Fitting a small helical binder to a DUF3515 protein

A patch of exposed hydrophobic side chains surrounded by charges poses an awkward chemical problem. A binder can profit from covering the greasy part, but any polar group it buries along the way gives up its water and needs a new partner. The site considered here, on a DUF3515 family protein from Nocardioides, is just such a mixture.

The target sequence is: MDRPQPRVRPVSLRARGVVASSLLPLALLAGCGGDAVEVDSPALADPSLSDAERATCTDFLDALPEDLAGLEPAEVDPADAPAKAWGDGLAVVCGVPEPEELAPAAECDIVAGVAWFVPPSQRDEGSDLIATAVETTPRVALVVPAEYRGQIAFDAFGELAEPVRTHLETTRRCS

The starting design, a 65-residue minibinder, is: MRREVVDRAAREFGRAFDRLWDAGEPHLIPRVFREEFPLSDEDAREVLNLSSTIYGDKFKRVFGR

The predicted pose of the binder on its target:
């Protein structure tokens, strides 16, 4: 009868495991992985990109290394953008508009055989950098967060040079 | 062959720049470039152009350009 004398019987040991199993999936739900890198700003997105240019961008992006500058792949937003990203915001975007600051007689920086345009407004090292290969068709941009403006950027420019030269047509644009 | 040399020099110079800057010795960076990176004038210009792009105003403070 009576009452199972809820004396300190170790029965409680058997009764608790159930909740622990539901916590395990919860521990994996959040905090894993980084945020997607946004690549749809007006400086990076060209709504008039042709089907042929998109196909060229696909081939170019597929030739990029899985890791760039020692950084692991990251997701881009929107996911179907012609872009790849690495780390905490390093990105390569293919088919970008002509930079707004590009003058008719623009000077470009030749880096590993590729002519890159750096907007004058982004010369401050505390700014993010969007360097654009303005002598390729389609144009490509390297997006460098301010924190990556050092050794990582050197590695990125160097590692991009061969894919840019071999997959994209070159035209004259810089003076 | 030339491309590989310039690319390696640029990466190594970037490491030297960061190291000297973080150590509070940016005034040594031009000397390190001249003495440890024996490049042709054309190759040196390419490395410095990349450094100017990457470092922005830091480069201007170090090299005066």
């Amino acid at each position: 009868m009576d009452r199972p004398q809820p004396r300190v019987r170790p029965v409680s040991l058997r009764a608790r495991g159930v909740v622990a199993s539901s916590l395990l999936p919860l521990a994996l739900l959040a905090g894993c992985g980084g945020d997607a890198v946004e690549v749809d700003s007006p400086a990076l997105a060209d709504p008039s990109l042709s089907d042929a240019e998109r196909a060229t961008c696909t081939d170019f992006l597929d030739a990029l290394p899985e890791d760039l500058a020692g950084l692991e792949p990251a997701e881009v937003d929107p996911a179907d953008a012609p872009a790849k990203a690495w780390g905490d915001g390093l990105a390569v975007v293919c088919g970008v508009p002509e930079p707004e600051e590009l003058a008719p007689a623009a000077e470009c920086d030749i880096v590993a055989g590729v002519a890159w345009f750096v907007p004058p407004s982004q010369r401050d090292e505390g700014s993010d950098l969007i360097a654009t290969a303005v002598e390729t068709t389609p144009r490509v941009a390297l997006v460098v967060p301010a924190e990556y403006r050092g050794q990582i950027a050197f590695d990125a420019f160097g590692e991009l040079a061969e894919p840019v030269r071999t997959h994209l047509e070159t035209t004259r644009r810089c003076s | 062959m030339r491309r590989e040399v310039v690319d390696r020099a640029a990466r190594e110079f970037g490491r030297a720049f960061d190291r000297l800057w973080d150590a509070g010795e940016p005034h040594l960076i031009p000397r390190v470039f001249r003495e440890e990176f024996p490049l042709s004038d054309e190759d040196a210009r390419e490395v410095l152009n990349l450094s100017s792009t990457i470092y922005g105003d830091k480069f201007k403070r170090v090299f005066g350009r």

The structures here are computed, and every change in binding is a prediction rather than a measurement.

On the target, a helical stretch presents Gln151, Ala153, Phe154, Asp155, Phe157 and Gly158, just after Arg149 and Gly150 in a loop. Asp109, Ile110 and Val111 lie on a strand, followed by Ala112, while Arg123, Asp124 and Glu125 form a charged run. The binder meets this surface mainly with its first and third helices and the start of its fourth. Throughout, residues numbered above 100 are the target's, and those up to 65 are the binder's. Each step makes a mutation in the best design so far and is judged against it.

The Arg15→Trp variant shows essentially unchanged predicted binding. Arg15, in the binder's first helix, rests against the target's Gln151 and hydrogen bonds to it through its own backbone. Tryptophan keeps both interactions. A backbone bond needs no particular side chain, and the aromatic ring apparently offers Gln151 nothing more than arginine does. The starting design stays in place.

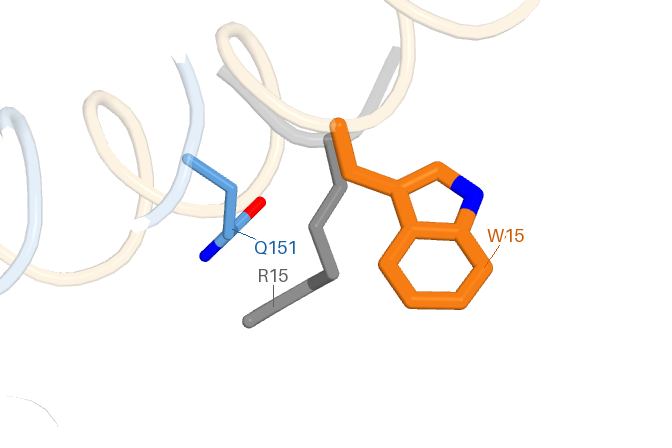
Arg15→Trp beside Gln151, with the old side chain in gray, the new one in orange and target residues in blue. In every panel, a dashed line is a polar contact in that particular model; the text goes by what most predictions agree on, which may be fewer bonds.

Against the starting design, Asp57→Asn ties on predicted affinity. Asp57, in the fourth helix, shares a backbone hydrogen bond with Arg123 but holds its negative charge close to Asp124 and Glu125. Neutral asparagine removes that repulsion and bonds to Glu125 through its backbone instead. Meanwhile, the backbone bonds from Arg15 to Gln151 and from Lys58 to Glu125 disappear, so any relief may be offset or simply small. Asp57 remains.

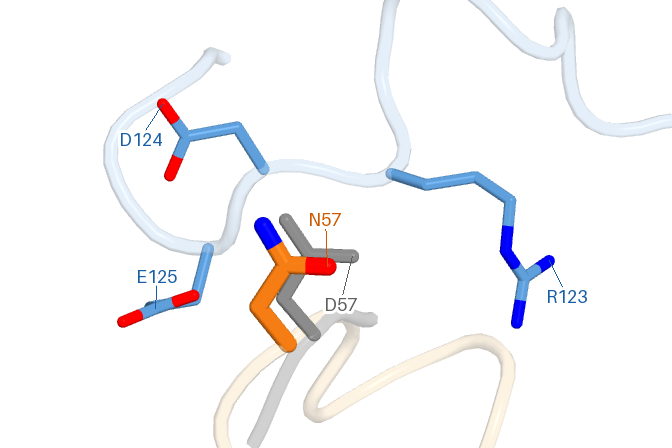
Asp57→Asn with the target's Arg123, Asp124 and Glu125.

Next the binder is changed by Ile54→Lys, and what follows is a severe impairment of predicted binding. Ile54, in the third helix, nestles among Arg149, Gly150, Ala153, Phe154 and Phe157, and its backbone bonds to Arg149. The lysine variant cannot be placed reliably on the target, so its contacts are unknown. A likely reason is the cost of pushing a charged amine into such a hydrophobic spot. Isoleucine is kept.

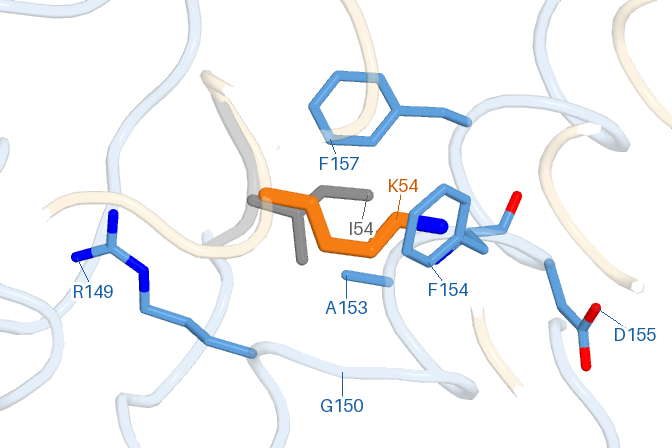
Ile54→Lys laid onto the earlier design's pose, near Arg149, Ala153, Phe154 and Phe157.

The Arg15→Lys change is predicted to be neutral for binding. Lysine still lies against Gln151, although the backbone bond to it is gone, as is the hydrogen bond from the binder's Ser52 to Arg123. With both lysine and tryptophan tolerated, position 15 looks undemanding, and there is no gain to carry forward.

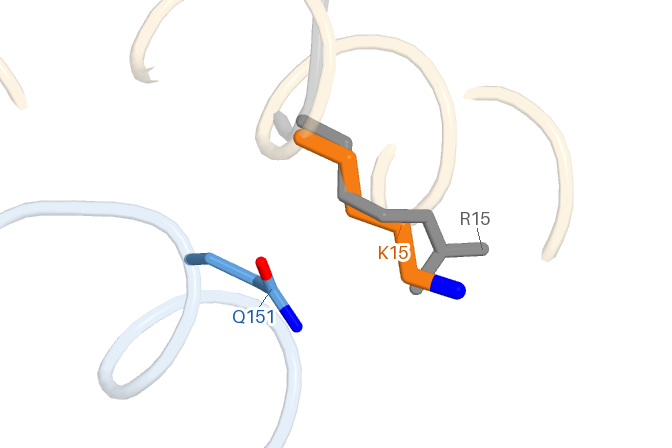
Arg15→Lys next to the target's Gln151.

The computed outcome of Ser52→Gln is no real change in binding. Serine, in the third helix, hydrogen bonds to Arg123, whereas the longer glutamine finds no lasting partner on the target. This bond has now vanished twice without apparent cost, perhaps because water serves these polar groups about as well as they serve each other. Ser52 stays.

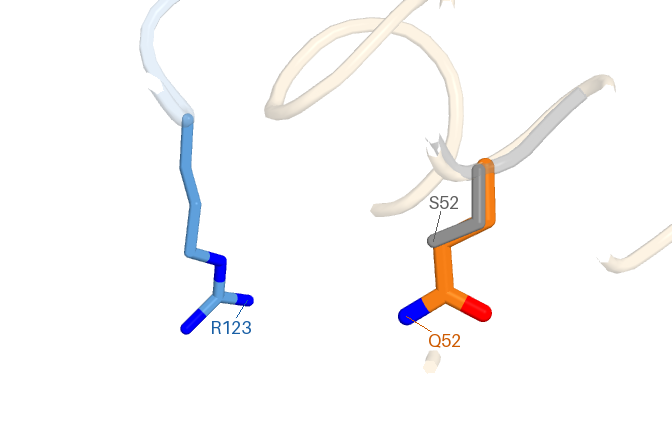
Ser52→Gln and the target's Arg123.

Against the starting design, Asp57→Arg likely ties on modelled binding. A positive charge beside Asp124 and Glu125 looks attractive on paper, but the arginine only leans on Asp124 and forms no salt bridge. The backbone bonds from position 57 to Arg123 and from Arg15 to Gln151 also drop out. Negative, neutral and positive residues all fare alike here, which suggests that charge at this position matters little. The design is left as it was.

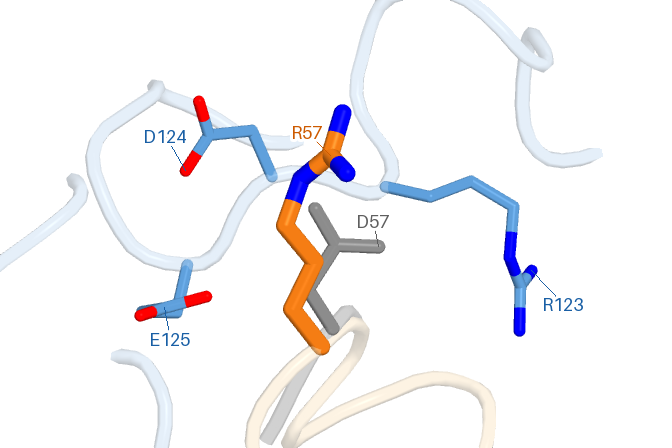
Asp57→Arg alongside Arg123, Asp124 and Glu125.

The Gly14→Ala variant shows much better predicted binding. Gly14, in the first helix, only grazes Gln151 and Phe154, and alanine's methyl group makes proper contact with both. It plausibly fills a small gap, and alanine also favors a helix more than glycine does.

The surrounding interface adjusts too. Arg3 reaches Ile110, Asp7 bonds to the backbone of Ala112, and Arg15 trades its bond to Gln151 for a salt bridge with Asp155. Leu50 loses touch with Phe157, and Ile54 with Gly150. This variant becomes the best design so far.

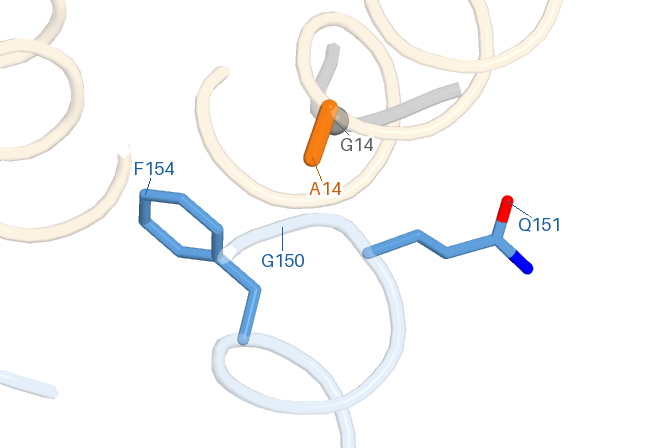
Gly14→Ala with the target's Gly150, Gln151 and Phe154.

Against that alanine-bearing design, Asp7→Tyr wins on predicted affinity. Asp7, also in the first helix, touches Ala112 and bonds to its backbone. Tyrosine reaches further, contacting Val111, Ala112, Phe154 and Gly158 and hydrogen bonding to the backbone at Phe154 and Gly158. Its ring can cover nonpolar surface between the target's strand and helix while its hydroxyl finds polar partners. That seems to outweigh losing Arg15's salt bridge and the contacts of Asp18 with Gln151 and Leu50 with Asp109. The best design so far now carries Gly14→Ala + Asp7→Tyr.

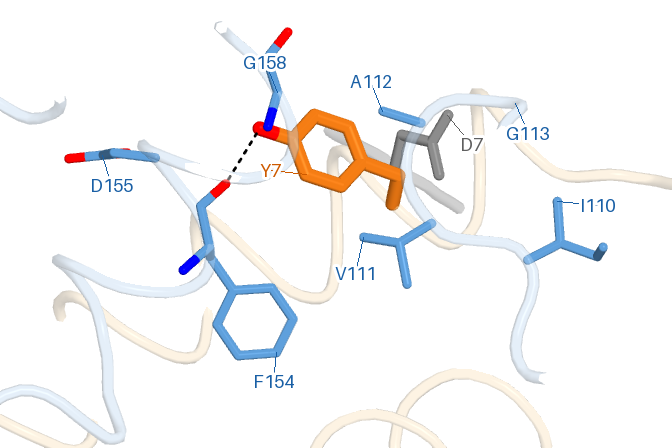
Asp7→Tyr among Val111, Ala112, Phe154 and Gly158.

The binder is then changed by Tyr55→Phe, with no net effect on computed binding. Tyr55, in the third helix, lies against Arg149, Gly150 and Phe154. Phenylalanine lets go of Arg149 but keeps the other two, so the hydroxyl appears dispensable as long as the ring is there. Tyrosine is retained.

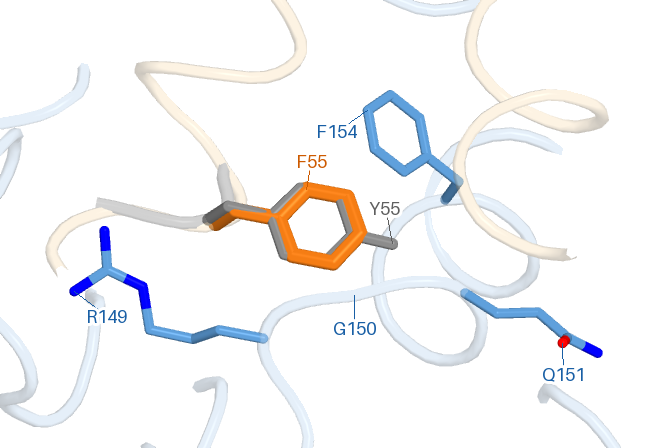
Tyr55→Phe near Arg149, Gly150 and Phe154.

The Leu50→Phe change badly hurts predicted binding. Leu50, in the third helix, touches Phe154, and the larger ring adds Asp109 and Val111. Elsewhere, Thr53 gains a bond to Asp109, Ile54 meets Arg149, and Asp57's backbone bond moves from Glu125 to Arg123. However, Tyr7 loses its nonpolar contact with Phe154, and Tyr55 parts from Arg149. The ring may be crowding the space Tyr7 uses, a reminder that touching more residues need not mean fitting better. Leucine stays.

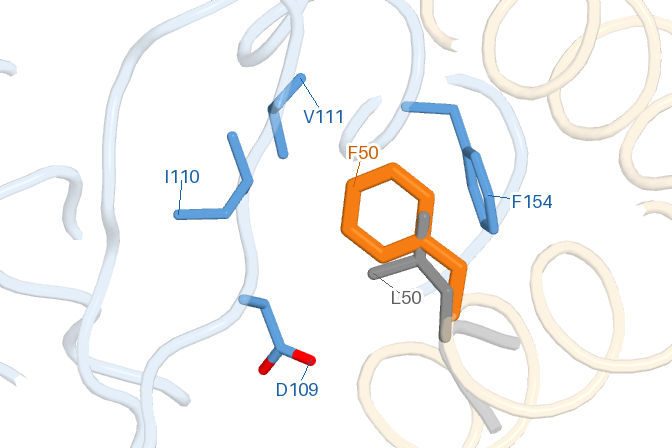
Leu50→Phe with the target's Asp109, Val111 and Phe154.

The predicted outcome of Ala14→Gly is a large loss of binding. Without the methyl group, position 14 again only brushes Gln151 and Phe154, and Ile54's renewed contact with Gly150 does not compensate. Since Tyr7 is present this time, the reversal shows that the tyrosine has not made the alanine redundant. Ala14 is kept.

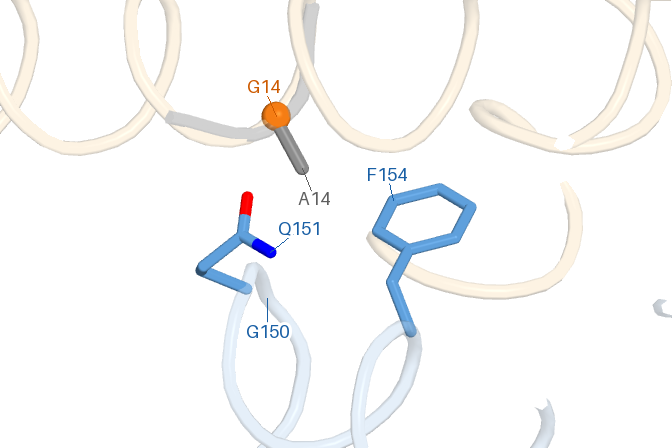
Ala14→Gly beside Gly150, Gln151 and Phe154.

Against the best design so far, Tyr7→Arg likely loses on modelled binding, and by a wide margin. Tyrosine bridges Val111 and Ala112 on one side and Phe154 and Gly158 on the other, while the arginine variant yields no trustworthy arrangement with the target. Arginine has length and hydrogen bond donors, but a flexible, charged chain is probably a poor substitute for a ring on this largely nonpolar surface. Tyr7 remains.

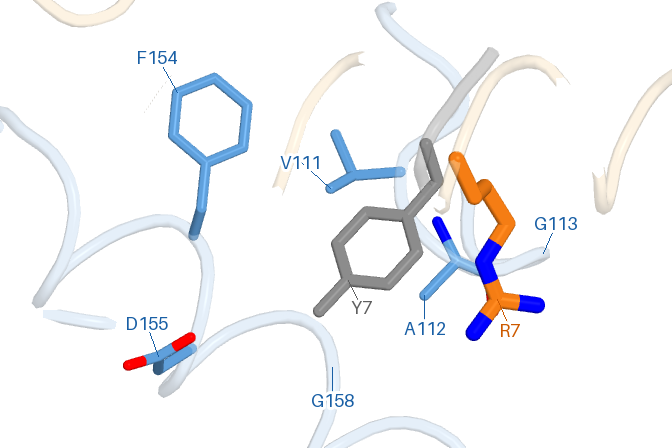
Tyr7→Arg laid onto the earlier design's pose, near Val111, Ala112, Phe154 and Gly158.

The Met1→Lys variant shows about the same computed binding. Met1, at the binder's loose N-terminal end, touches Ile110, and lysine makes no persistent contact in its place. Chain ends tend to be mobile, which may explain why this hydrophobic contact is worth so little. The mutation is not adopted.

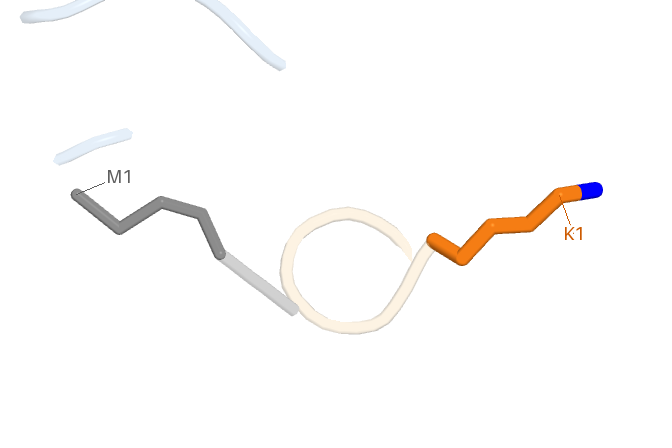
Met1→Lys with the old binder laid onto the new pose, and no target residue close enough to be drawn.

Against the best design so far, Ile54→Met loses on predicted affinity. Isoleucine now sits against Phe154 and Phe157 with its backbone bonded to Arg149. Methionine preserves all of that and adds Ala153, but Tyr7 slips away from Gly158 and Tyr55 from Phe154. The chemistry is suitably greasy, so the trouble may be shape, with a longer, more flexible chain unsettling its neighbors. Isoleucine stays.

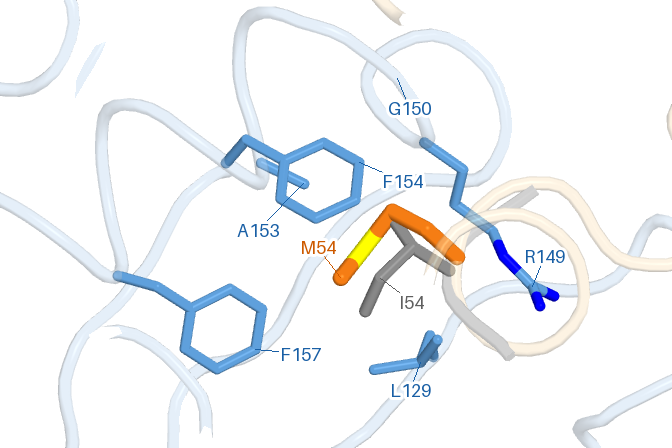
Ile54→Met among Arg149, Ala153, Phe154 and Phe157.

When the binder is changed by Ile54→Thr, what follows is a steep drop in predicted binding. Threonine keeps the backbone bond to Arg149 and touches Gly150 and Phe154, but no longer reaches Phe157, and Tyr55 loses Phe154. Asp57 shifts its backbone bond from Glu125 to Arg123 and meets Asp124, while Arg61 forms a salt bridge with Glu125. Those polar additions do not rescue a variant that probably pays for placing a hydroxyl in hydrophobic surroundings. It is set aside.

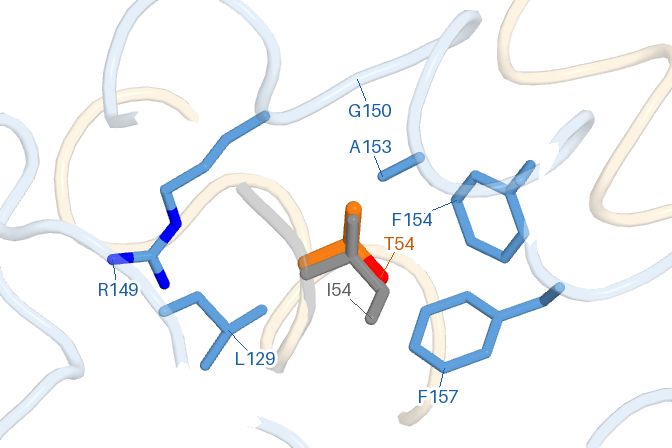
Ile54→Thr with the target's Gly150, Phe154 and Phe157.

The Asp18→Pro change is predicted to hurt binding severely. Asp18, in the first helix, hydrogen bonds to the backbone of Gln151, near the start of the target's helical stretch. The proline variant has no dependable modelled position. Proline cannot make that bond and may also distort the helix carrying Tyr7 and Ala14, and this step cannot separate the two effects. Aspartate is kept.

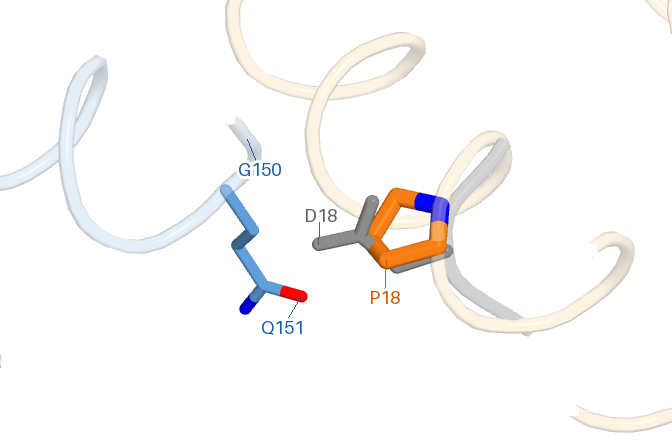
Asp18→Pro laid onto the earlier design's pose, beside Gly150 and Gln151.

The computed outcome of Ile54→Val is no real change in binding. Valine keeps the backbone bond to Arg149 and touches Arg149, Gly150 and Phe154. As with threonine, the Phe157 contact goes and Tyr55 loses Phe154, so those losses alone cannot explain the other variants' results. Valine and threonine have nearly the same shape, with a methyl in place of a hydroxyl, which points to polarity as threonine's problem. With nothing gained, Ile54 remains.

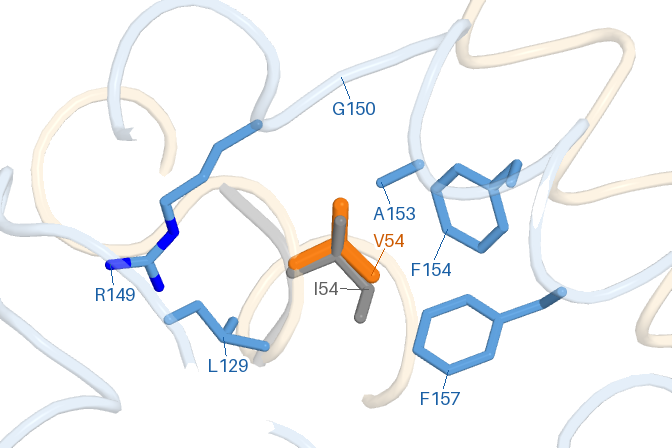
Ile54→Val near Arg149, Gly150, Phe154 and Phe157.

Against the best design so far, Tyr7→Asn likely loses heavily on predicted binding. Asparagine touches Ala112 and bonds to its backbone, much as the original aspartate did, but gives up tyrosine's reach to Val111, Phe154 and Gly158. Being uncharged is evidently not enough here, and the position seems to reward a ring that spans the gap. Tyrosine stays.

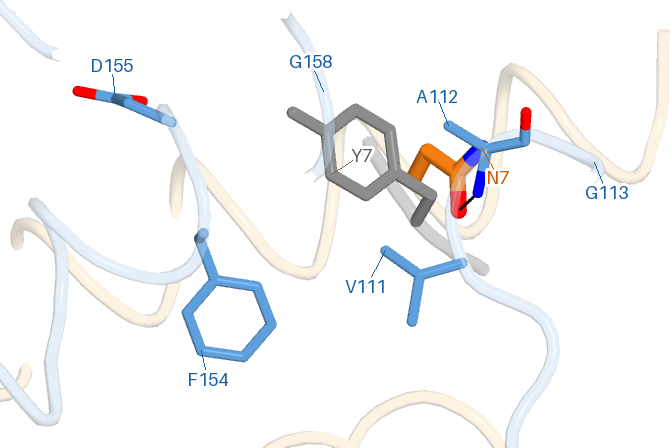
Tyr7→Asn with the target's Val111, Ala112, Phe154 and Gly158.

The Asp18→Lys variant shows far poorer predicted binding. Aspartate's bond to the Gln151 backbone has no identifiable replacement, since the modelled complex is too uncertain to read. A carboxylate suits the free backbone NH groups at the start of a helix, and lysine cannot accept a hydrogen bond from them. Because lysine is comfortable in helices, this result suggests that aspartate's own chemistry matters, beyond any distortion proline might cause. Asp18 is retained.

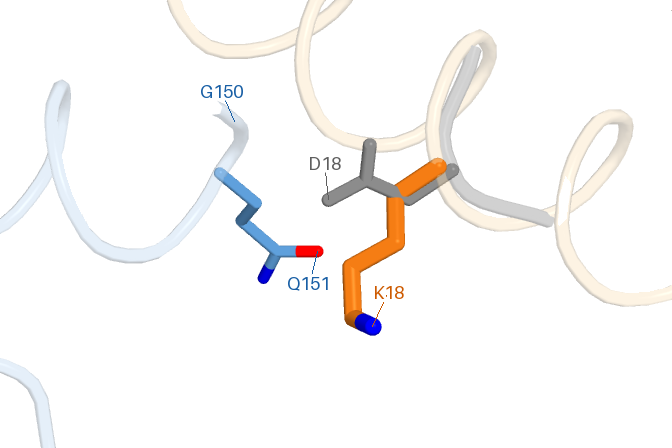
Asp18→Lys laid onto the earlier design's pose, next to Gly150 and Gln151.

The best design overall carries Gly14→Ala + Asp7→Tyr. It is predicted to bind far better than the starting design, and its interface is modelled with confidence.

Its sequence is: MRREVVYRAAREFARAFDRLWDAGEPHLIPRVFREEFPLSDEDAREVLNLSSTIYGDKFKRVFGR

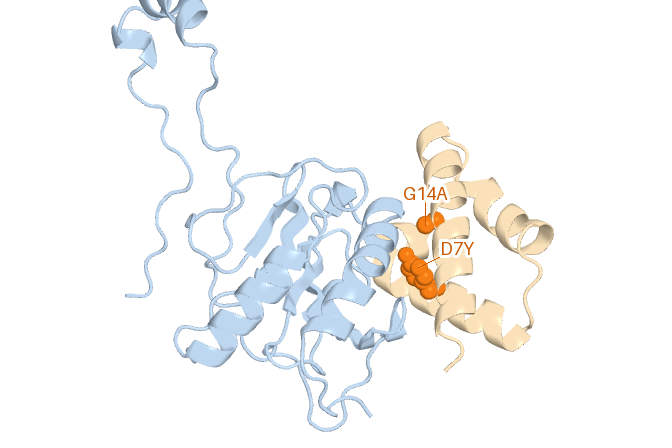
The whole final complex, with the target in pale blue, the binder in pale orange and the side chains that differ from the start as orange spheres.

The predictions favor a binder that closely surrounds the target's Phe154, using Tyr7, Ala10, Arg11 and Ala14 from the first helix and Leu50, Ile54 and Tyr55 from the third. Position 7 does best with tyrosine, which covers nonpolar surface and bonds to the target's backbone. Position 14 prefers alanine's methyl to glycine's gap, and position 18 favors aspartate facing the Gln151 backbone. Position 54 wants a compact, branched hydrocarbon, either isoleucine or valine. Leucine suits position 50, and either tyrosine or phenylalanine serves at 55.

Positions 1, 15, 52 and 57 tolerate the substitutions tried, and adjusting their charges or hydrogen bonds brings no predicted gain. The things to avoid are polar or charged side chains at 54, and to a lesser degree methionine, along with phenylalanine at 50, glycine at 14, proline or lysine at 18, and arginine or a short polar residue at 7.